Mutating a nanobody against a YdhG-like protein

The target was a bacterial YdhG-like domain-containing protein: MERFDTRVDAYISTFPPAVQLLLLQLRAIIHEEAPDVVETISWGMPTFKYKGTLVFFAGFKKHIGFYPLPSGIEAFAHELAGYHTSKGTIQFPLGAKLPEDLIRKLLRYRIAENEEKAKESRH

The starting nanobody, numbered sequentially along its chain, was: EVQLVESGGGLVQPGGSLRLSCAASGGTISDYDVGWFRQAPGKEREFVAAILRIIVSKAYADSVKGRFTISADNSKNTAYLQMNSLKPEDTAVYYCAKGDHDGISDWGQGTLVTVSS

This is the structural model for those sequences.
Amino acid sequence: MERFDTRVDAYISTFPPAVQLLLLQLRAIIHEEAPDVVETISWGMPTFKYKGTLVFFAGFKKHIGFYPLPSGIEAFAHELAGYHTSKGTIQFPLGAKLPEDLIRKLLRYRIAENEEKAKESRH
Amino acid sequence: EVQLVESGGGLVQPGGSLRLSCAASGGTISDYDVGWFRQAPGKEREFVAAILRIIVSKAYADSVKGRFTISADNSKNTAYLQMNSLKPEDTAVYYCAKGDHDGISDWGQGTLVTVSS
Repeated sequence: MERFDTRVDAYISTFPPAVQLLLLQLRAIIHEEAPDVVETISWGMPTFKYKGTLVFFAGFKKHIGFYPLPSGIEAFAHELAGYHTSKGTIQFPLGAKLPEDLIRKLLRYRIAENEEKAKESRH
Repeated sequence: EVQLVESGGGLVQPGGSLRLSCAASGGTISDYDVGWFRQAPGKEREFVAAILRIIVSKAYADSVKGRFTISADNSKNTAYLQMNSLKPEDTAVYYCAKGDHDGISDWGQGTLVTVSS
């Protein structure tokens, strides 16, 4: 199984070095928290699957986008107050460090949600 | 069954514009992610643009950013791709697609766009 998809490498390589650095750091955190995650490309964006879609991310000129889905945004609304967010999206600006602890909390929340939904589908 | 029918392709000169349409039937397009892919002869199908319901956002391939705009008209159950500043390398068959975060479920038949002097 492909834990690492070379199309994600190719995607990341298309950005300036500052964007690449943040995307590579985010990719590493995702694999640390979800060792069984599988990478793919959905709608032109790196997508991480664990019992369904877990998260995805994208690069932009002046930020990266992290997509923990709407449930993740809602669950951590207070801790996300300092970030530009929408229904399913968090923007992380270039020039600042990623909030690693917050990202790991979001990932753990999404992992637990997917695990629970997988149990419900079997019943 | 959901059917996707593309239209609006044709021959256009470099620097010109075209608008592609993707009319959906047998289902409601606003219930899905919808987007466009393209395939030039001898090449793999590549992503162009999408409206992503799951994140309430739009995505574009880097090669078309600033030139192409995806939109939808829910009252007409139709998605659009406005293509401006067209280049010869944009020549391809353009496919409409719909799906969700687990993958694409349906493809249109394609519409040919040729950019040539």

All structures and binding outcomes here came from computed predictions, not from measurements.

1. S57L, in CDR2, made little difference to the calculation, and the parent sequence was kept. The binder's Ser57 had no steady partner, whereas leucine reached Met45 and Tyr67 on the target's strands, and the binder's Ile55 picked up the target's Thr89. Leucine is a natural match for such nonpolar neighbors, but the added contacts brought no clear gain.

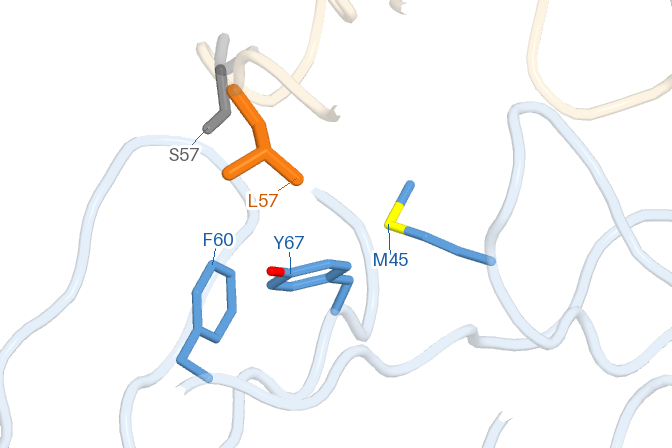
S57L is shown near the target's Met45 and Tyr67, with the old side chain gray, the new one orange and target residues blue. Only one of the repeated predictions is pictured each time, with dashes for its possible hydrogen bonds; the description keeps to bonds found in a majority of the models.

2. The calculation strongly disfavored I104M, in CDR3, so it was dropped. The binder's Ile104 had rested against Trp43, in a target loop, but the mutant could not be placed on the target with confidence. Methionine is also hydrophobic, so its longer, more flexible shape may have been the difficulty.

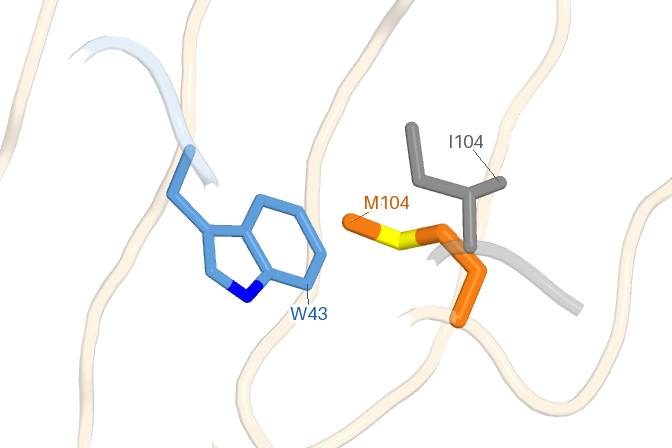
I104M is shown beside the target's Trp43.

3. S57L/D102E left the prediction about level, and the parent sequence stood. The binder's Leu57 again met the target's Met45 and Tyr67. In CDR3, Glu102 kept the hydrogen bond that the Asp102 backbone had made to the target's Lys49, while also lying against the target's Gly52 and Thr53 and hydrogen bonding to the Thr53 backbone. The longer acid seemed to be tolerated without offering an advantage.

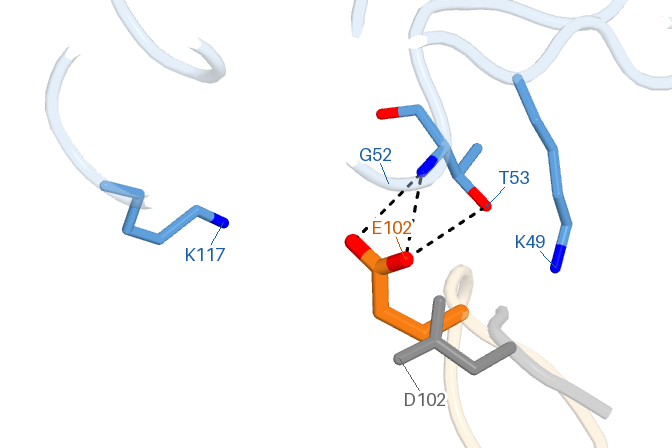
D102E is shown with the target's Lys49, Gly52 and Thr53.

4. I55M/G99M/D100I was heavily disfavored and was discarded. In CDR2, the binder's Ile55 had nestled against the target's Phe56, Tyr67 and Gly88, while Gly99 and Asp100 in CDR3 only grazed the target's Trp43. The mutant yielded no reliable binding arrangement. Losing the isoleucine's fit or crowding CDR3 could each have been responsible, and this mutant could not separate them.

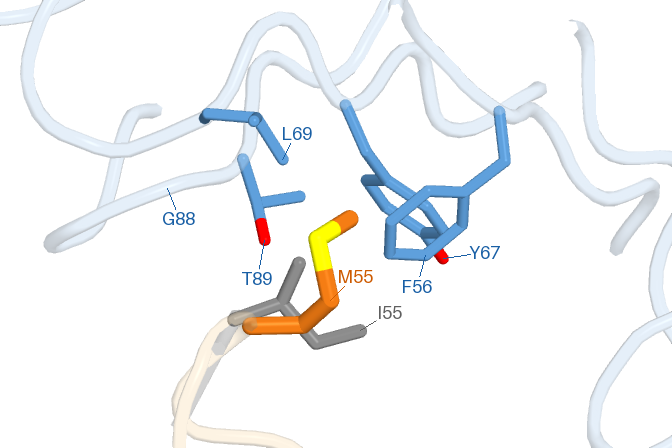
I55M, superimposed on the parent's pose, is shown with the target's Phe56, Tyr67 and Gly88.

5. The calculation favored D33A/I54F/K58I, which became the parent sequence. In CDR1, Ala33 touched the target's Trp43 as aspartate had, but without putting a charge beside the ring. In CDR2, Ile54 had leaned on the target's Leu69, whereas Phe54 lay against its Trp43 and Phe56. Neither lysine nor isoleucine at binder position 58 had a steady partner.

The binder's Asp100 also gained a backbone hydrogen bond to Trp43, and its His101 took up the contact with the target's Phe56 that Ile55 lost. A less polar, more aromatic setting plausibly suited the tryptophan, although the credit belonged to the mutations as a group.

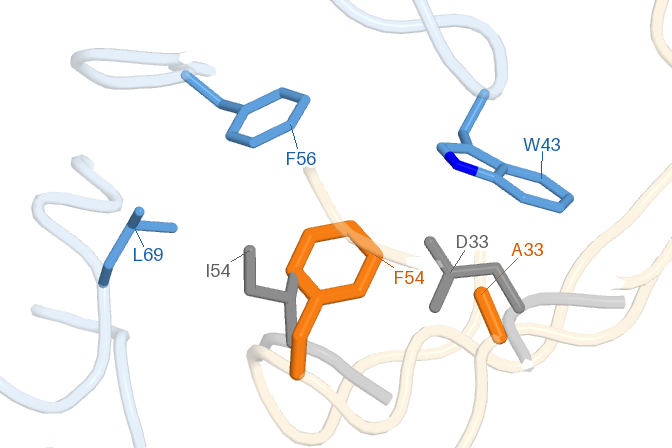
I54F and D33A are shown with the target's Trp43, Phe56 and Leu69.

6. V56D/I104P was favored too, and both mutations were carried forward. The binder's Asp56 lay against the target's Lys87, as valine had, and Pro104 took over isoleucine's contact with the target's Trp43. The binder's Asp102 lost a hydrogen bond to the backbone of the target's Thr53. An acid may complement the lysine, though no salt bridge was seen, and proline may steady CDR3 while offering its ring to the tryptophan. Either mutation could have supplied the gain.

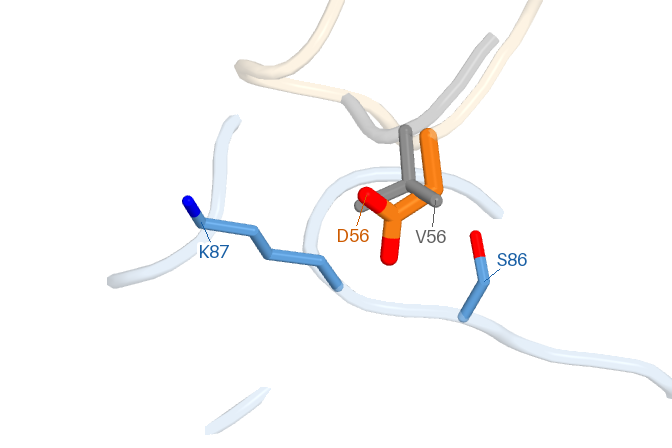
V56D is shown beside the target's Ser86 and Lys87.

7. With A59V, in CDR2, the calculation showed no real preference, so alanine stayed. The binder's Ala59 had only brushed the target's Trp43, and the larger valine reached the target's Met45. There was evidently room for it, but this extra hydrophobic contact appeared to count for little.

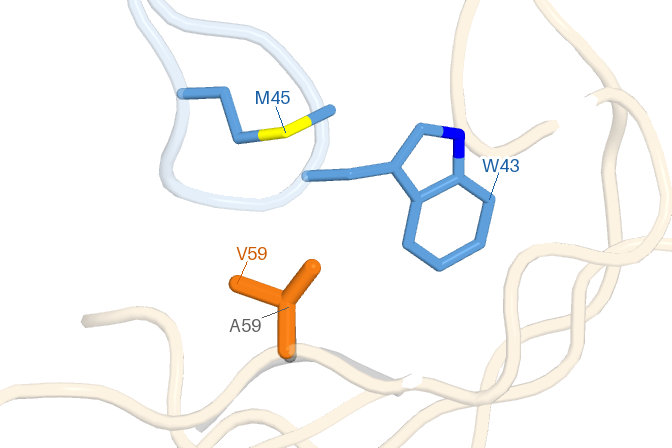
A59V is shown with the target's Trp43 and Met45.

8. D56Q/D102W was disfavored by a wide margin and was set aside. The binder's Gln56 still touched the target's Lys87, now without a complementary charge. Trp102 gave up aspartate's hydrogen bond to the target's Thr53, instead lying against the target's Lys49 and Gly52, with a backbone hydrogen bond to Lys49. The binder's Ile55 lost the target's Gly88, and its His101 lost the target's Phe56. Removing the acids or adding bulk may have unsettled both binder loops, with neither mutation singled out.

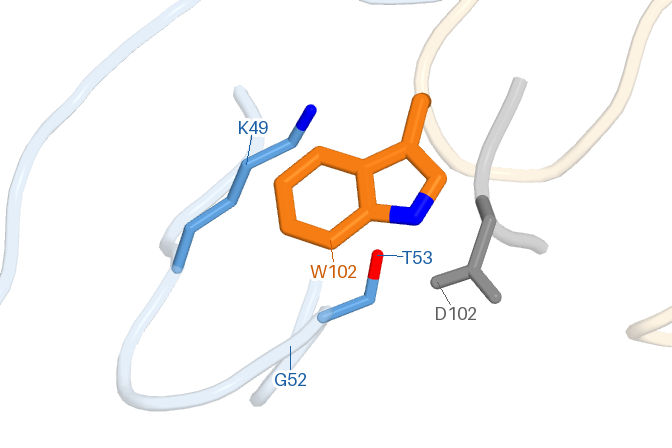
D102W is shown with the target's Lys49, Gly52 and Thr53.

9. The calculation disfavored L52M/D56I/D102G, leaving the parent sequence in place. In CDR2, Met52 kept leucine's contacts with the target's Trp43 and Met45. The binder's Ile56, however, only skimmed the target's Ser86 and Lys87, and Gly102, having no side chain, lost the hydrogen bond to the target's Thr53. The binder's Ile55 again slipped off the target's Gly88. As in the previous mutant, both aspartates had gone together, which suggested that at least one was useful.

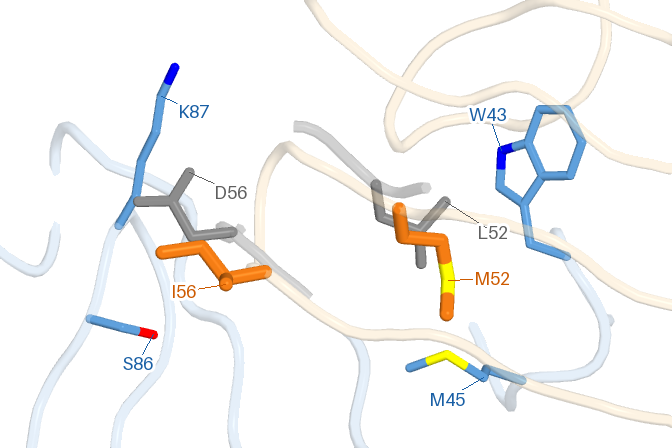
L52M and D56I are shown with the target's Trp43, Met45, Ser86 and Lys87.

10. S57L, now made in the updated parent sequence, was favored and retained. The binder's Ser57 had made only glancing contact with the target's Tyr67, while leucine settled against it, offering a nonpolar surface to the aromatic ring. This same mutation had been neutral in the starting nanobody. The intervening mutations may have positioned CDR2 to benefit from it, though the contacts alone did not explain the difference.

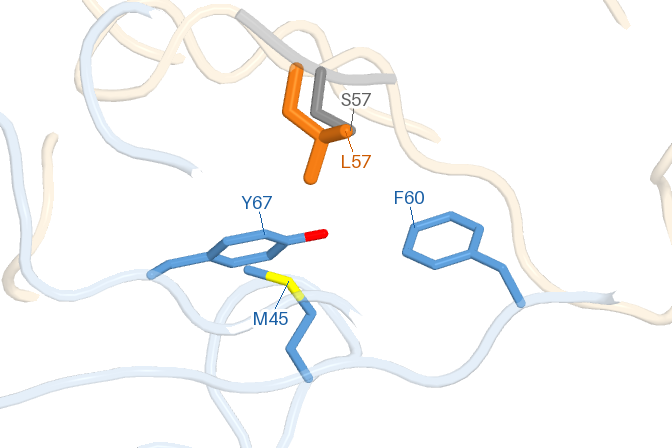
S57L is shown with the target's Met45, Phe60 and Tyr67.

11. H101E, in CDR3, was favored by the calculation and joined the parent sequence. Like histidine, the binder's Glu101 made a backbone hydrogen bond to the target's Thr53 and lay along its Thr53, Phe56 and Leu69. The visible change came in CDR2, where Ile55 gained a backbone-to-backbone hydrogen bond with the target's Gly88. Glutamate may have let the nanobody seat slightly differently, but its own contacts gave no reason for the gain.

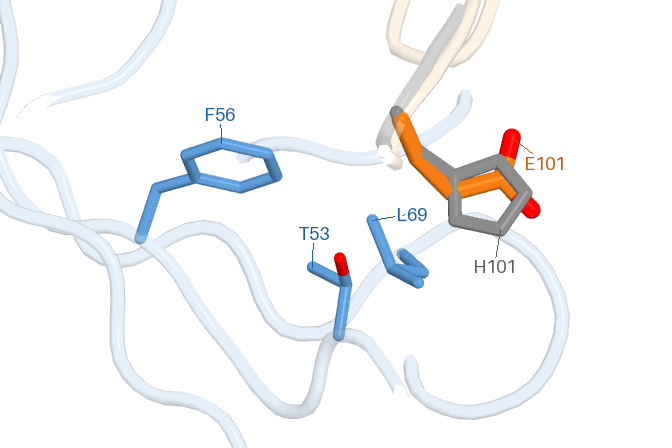
H101E is shown with the target's Thr53, Phe56 and Leu69.

12. G35P/G103P was sharply disfavored and was not kept. Both binder glycines had lightly touched the target's Trp43. Pro35, in CDR1, pressed against that ring, while Pro103, in CDR3, had no steady partner. The binder's Asp102 also reached Trp43 and its Leu57 reached the target's Met45, but the binder's Phe37 and Phe54 lost Trp43, and Ile55 lost the target's Thr89. The rigid prolines probably disturbed the fit around the tryptophan.

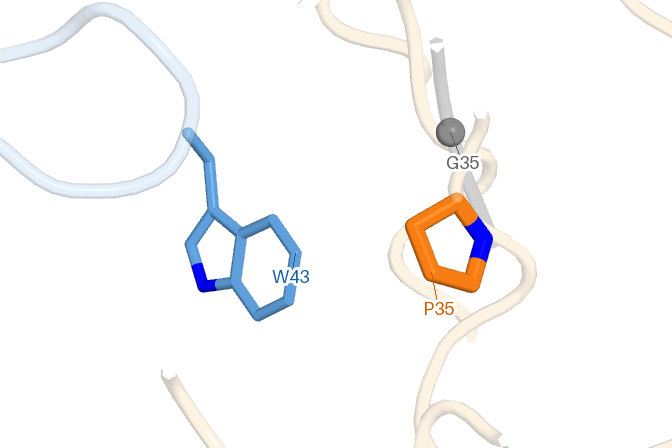
G35P is shown beside the target's Trp43.

13. G103P alone was also strongly disfavored, so glycine remained. The binder's Pro103 lost glycine's light touch on the target's Ser42 and Trp43. Although the binder's Leu57 gained the target's Met45 and Asp102 gained Ser42, its Phe54 left Trp43, Asp100 lost its backbone hydrogen bond to Trp43, and Ile55 left the target's Thr89. This proline was therefore damaging enough by itself, perhaps because CDR3 needed a backbone shape that glycine adopts easily.

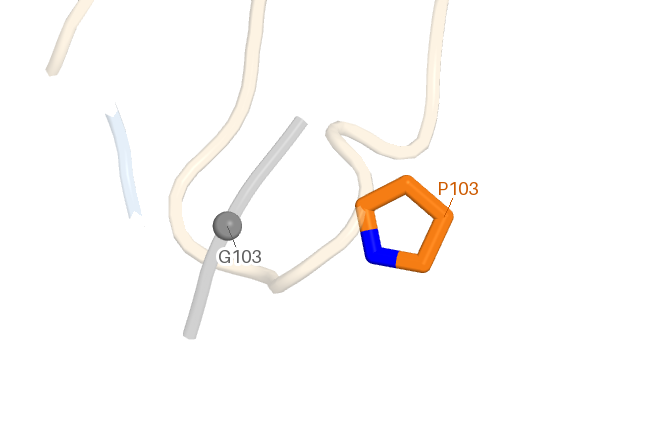
G103P is shown with the old binder superimposed on the new pose and no target residue close enough to be drawn.

14. P104V was neither favored nor disfavored, and the parent sequence kept its proline. The binder's Val104 maintained the contact with the target's Trp43, and its Ala97 now touched that ring as well. Proline's rigidity thus seemed dispensable. Isoleucine, proline and valine had all been accommodated here, unlike methionine, pointing to a preference for compact nonpolar side chains.

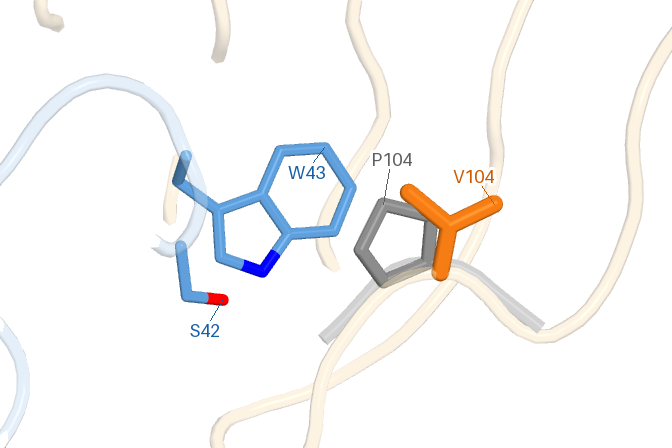
P104V is shown with the target's Ser42 and Trp43.

15. The calculation strongly disfavored G103Y, and the parent sequence was unchanged. Despite its size, the binder's Tyr103 only grazed the target's Ser42 and Trp43, as glycine had. Its neighbor Asp102 gained a salt bridge with the target's Lys49 and a backbone hydrogen bond to Ser42, and the binder's Leu57 reached the target's Met45. Yet the binder's Phe54 lost Trp43, and Ile55 lost both the target's Thr89 and a backbone hydrogen bond to its Ser86. Tyrosine and proline had caused similar losses, suggesting that the loop depended on glycine's small size or backbone freedom.

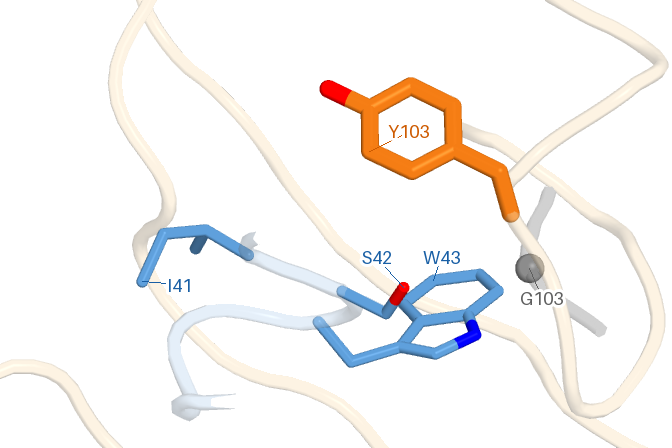
G103Y is shown with the target's Ile41, Ser42 and Trp43.

16. L57N was markedly disfavored, and leucine was retained. The binder's Asn57 replaced a nonpolar contact with the target's Tyr67 by a hydrogen bond to it, while the binder's Ile55 lost its backbone hydrogen bonds to the target's Ser86 and Gly88. The two side chains are similar in size, so polarity was the likelier problem: the new bond may have drawn CDR2 out of its preferred position.

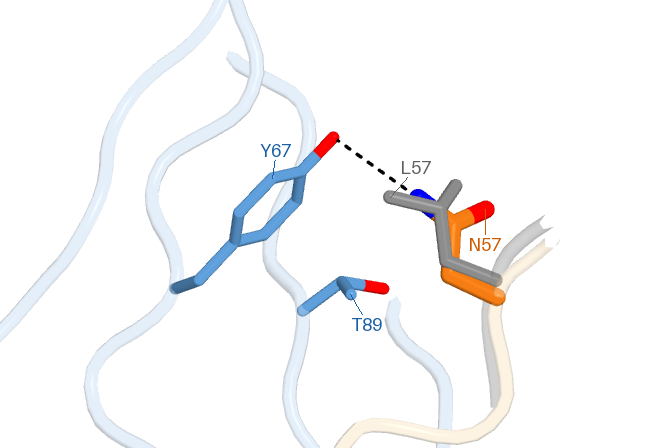
L57N is shown with the target's Tyr67 and Thr89.

The best design overall combined D33A/I54F/V56D/S57L/K58I/H101E/I104P. The calculation favored it far above the starting nanobody and predicted its interface with confidence.

Its sequence was: EVQLVESGGGLVQPGGSLRLSCAASGGTISDYAVGWFRQAPGKEREFVAAILRFIDLIAYADSVKGRFTISADNSKNTAYLQMNSLKPEDTAVYYCAKGDEDGPSDWGQGTLVTVSS

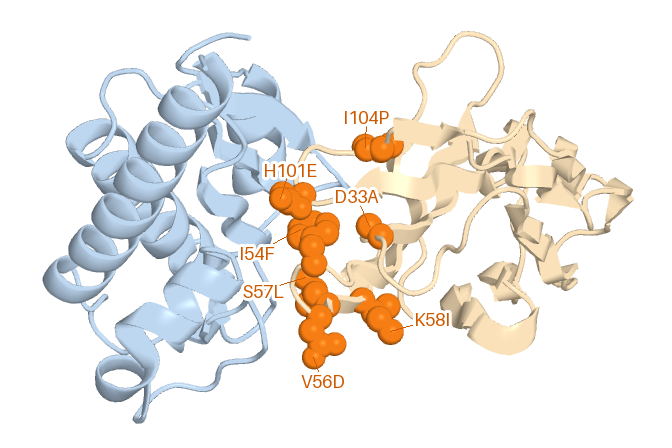
The whole final complex is shown with the target pale blue, the binder pale orange and the side chains that differ from the start as orange spheres.

Above all, the predictions favored a nonpolar enclosure for the target's Trp43. The binder supplied it through Ala33, framework Phe37 and Phe47, Ala50, Leu52, Phe54 and a compact residue at 104, either proline or valine, along with a backbone hydrogen bond from Asp100. The aromatic Phe54 also reached the target's Phe56 and Leu69.

Around the target's Tyr67, they favored hydrophobic side chains, with binder Ile55 and Leu57, and a CDR2 backbone able to hydrogen bond to the target's Ser86, Lys87 and Gly88. The favored design also placed Asp56 beside Lys87, and Glu101 and Asp102 against the target's Thr53, although only the glutamate's benefit was shown in isolation.

The predictions argued against proline or tyrosine in place of binder Gly103, methionine at 104, asparagine at 57, and the combinations that removed both Asp56 and Asp102. They favored keeping the fit around the target's Trp43 and its Ser86 to Thr89 loop, since new contacts elsewhere, even a salt bridge, did not make up for loosening it.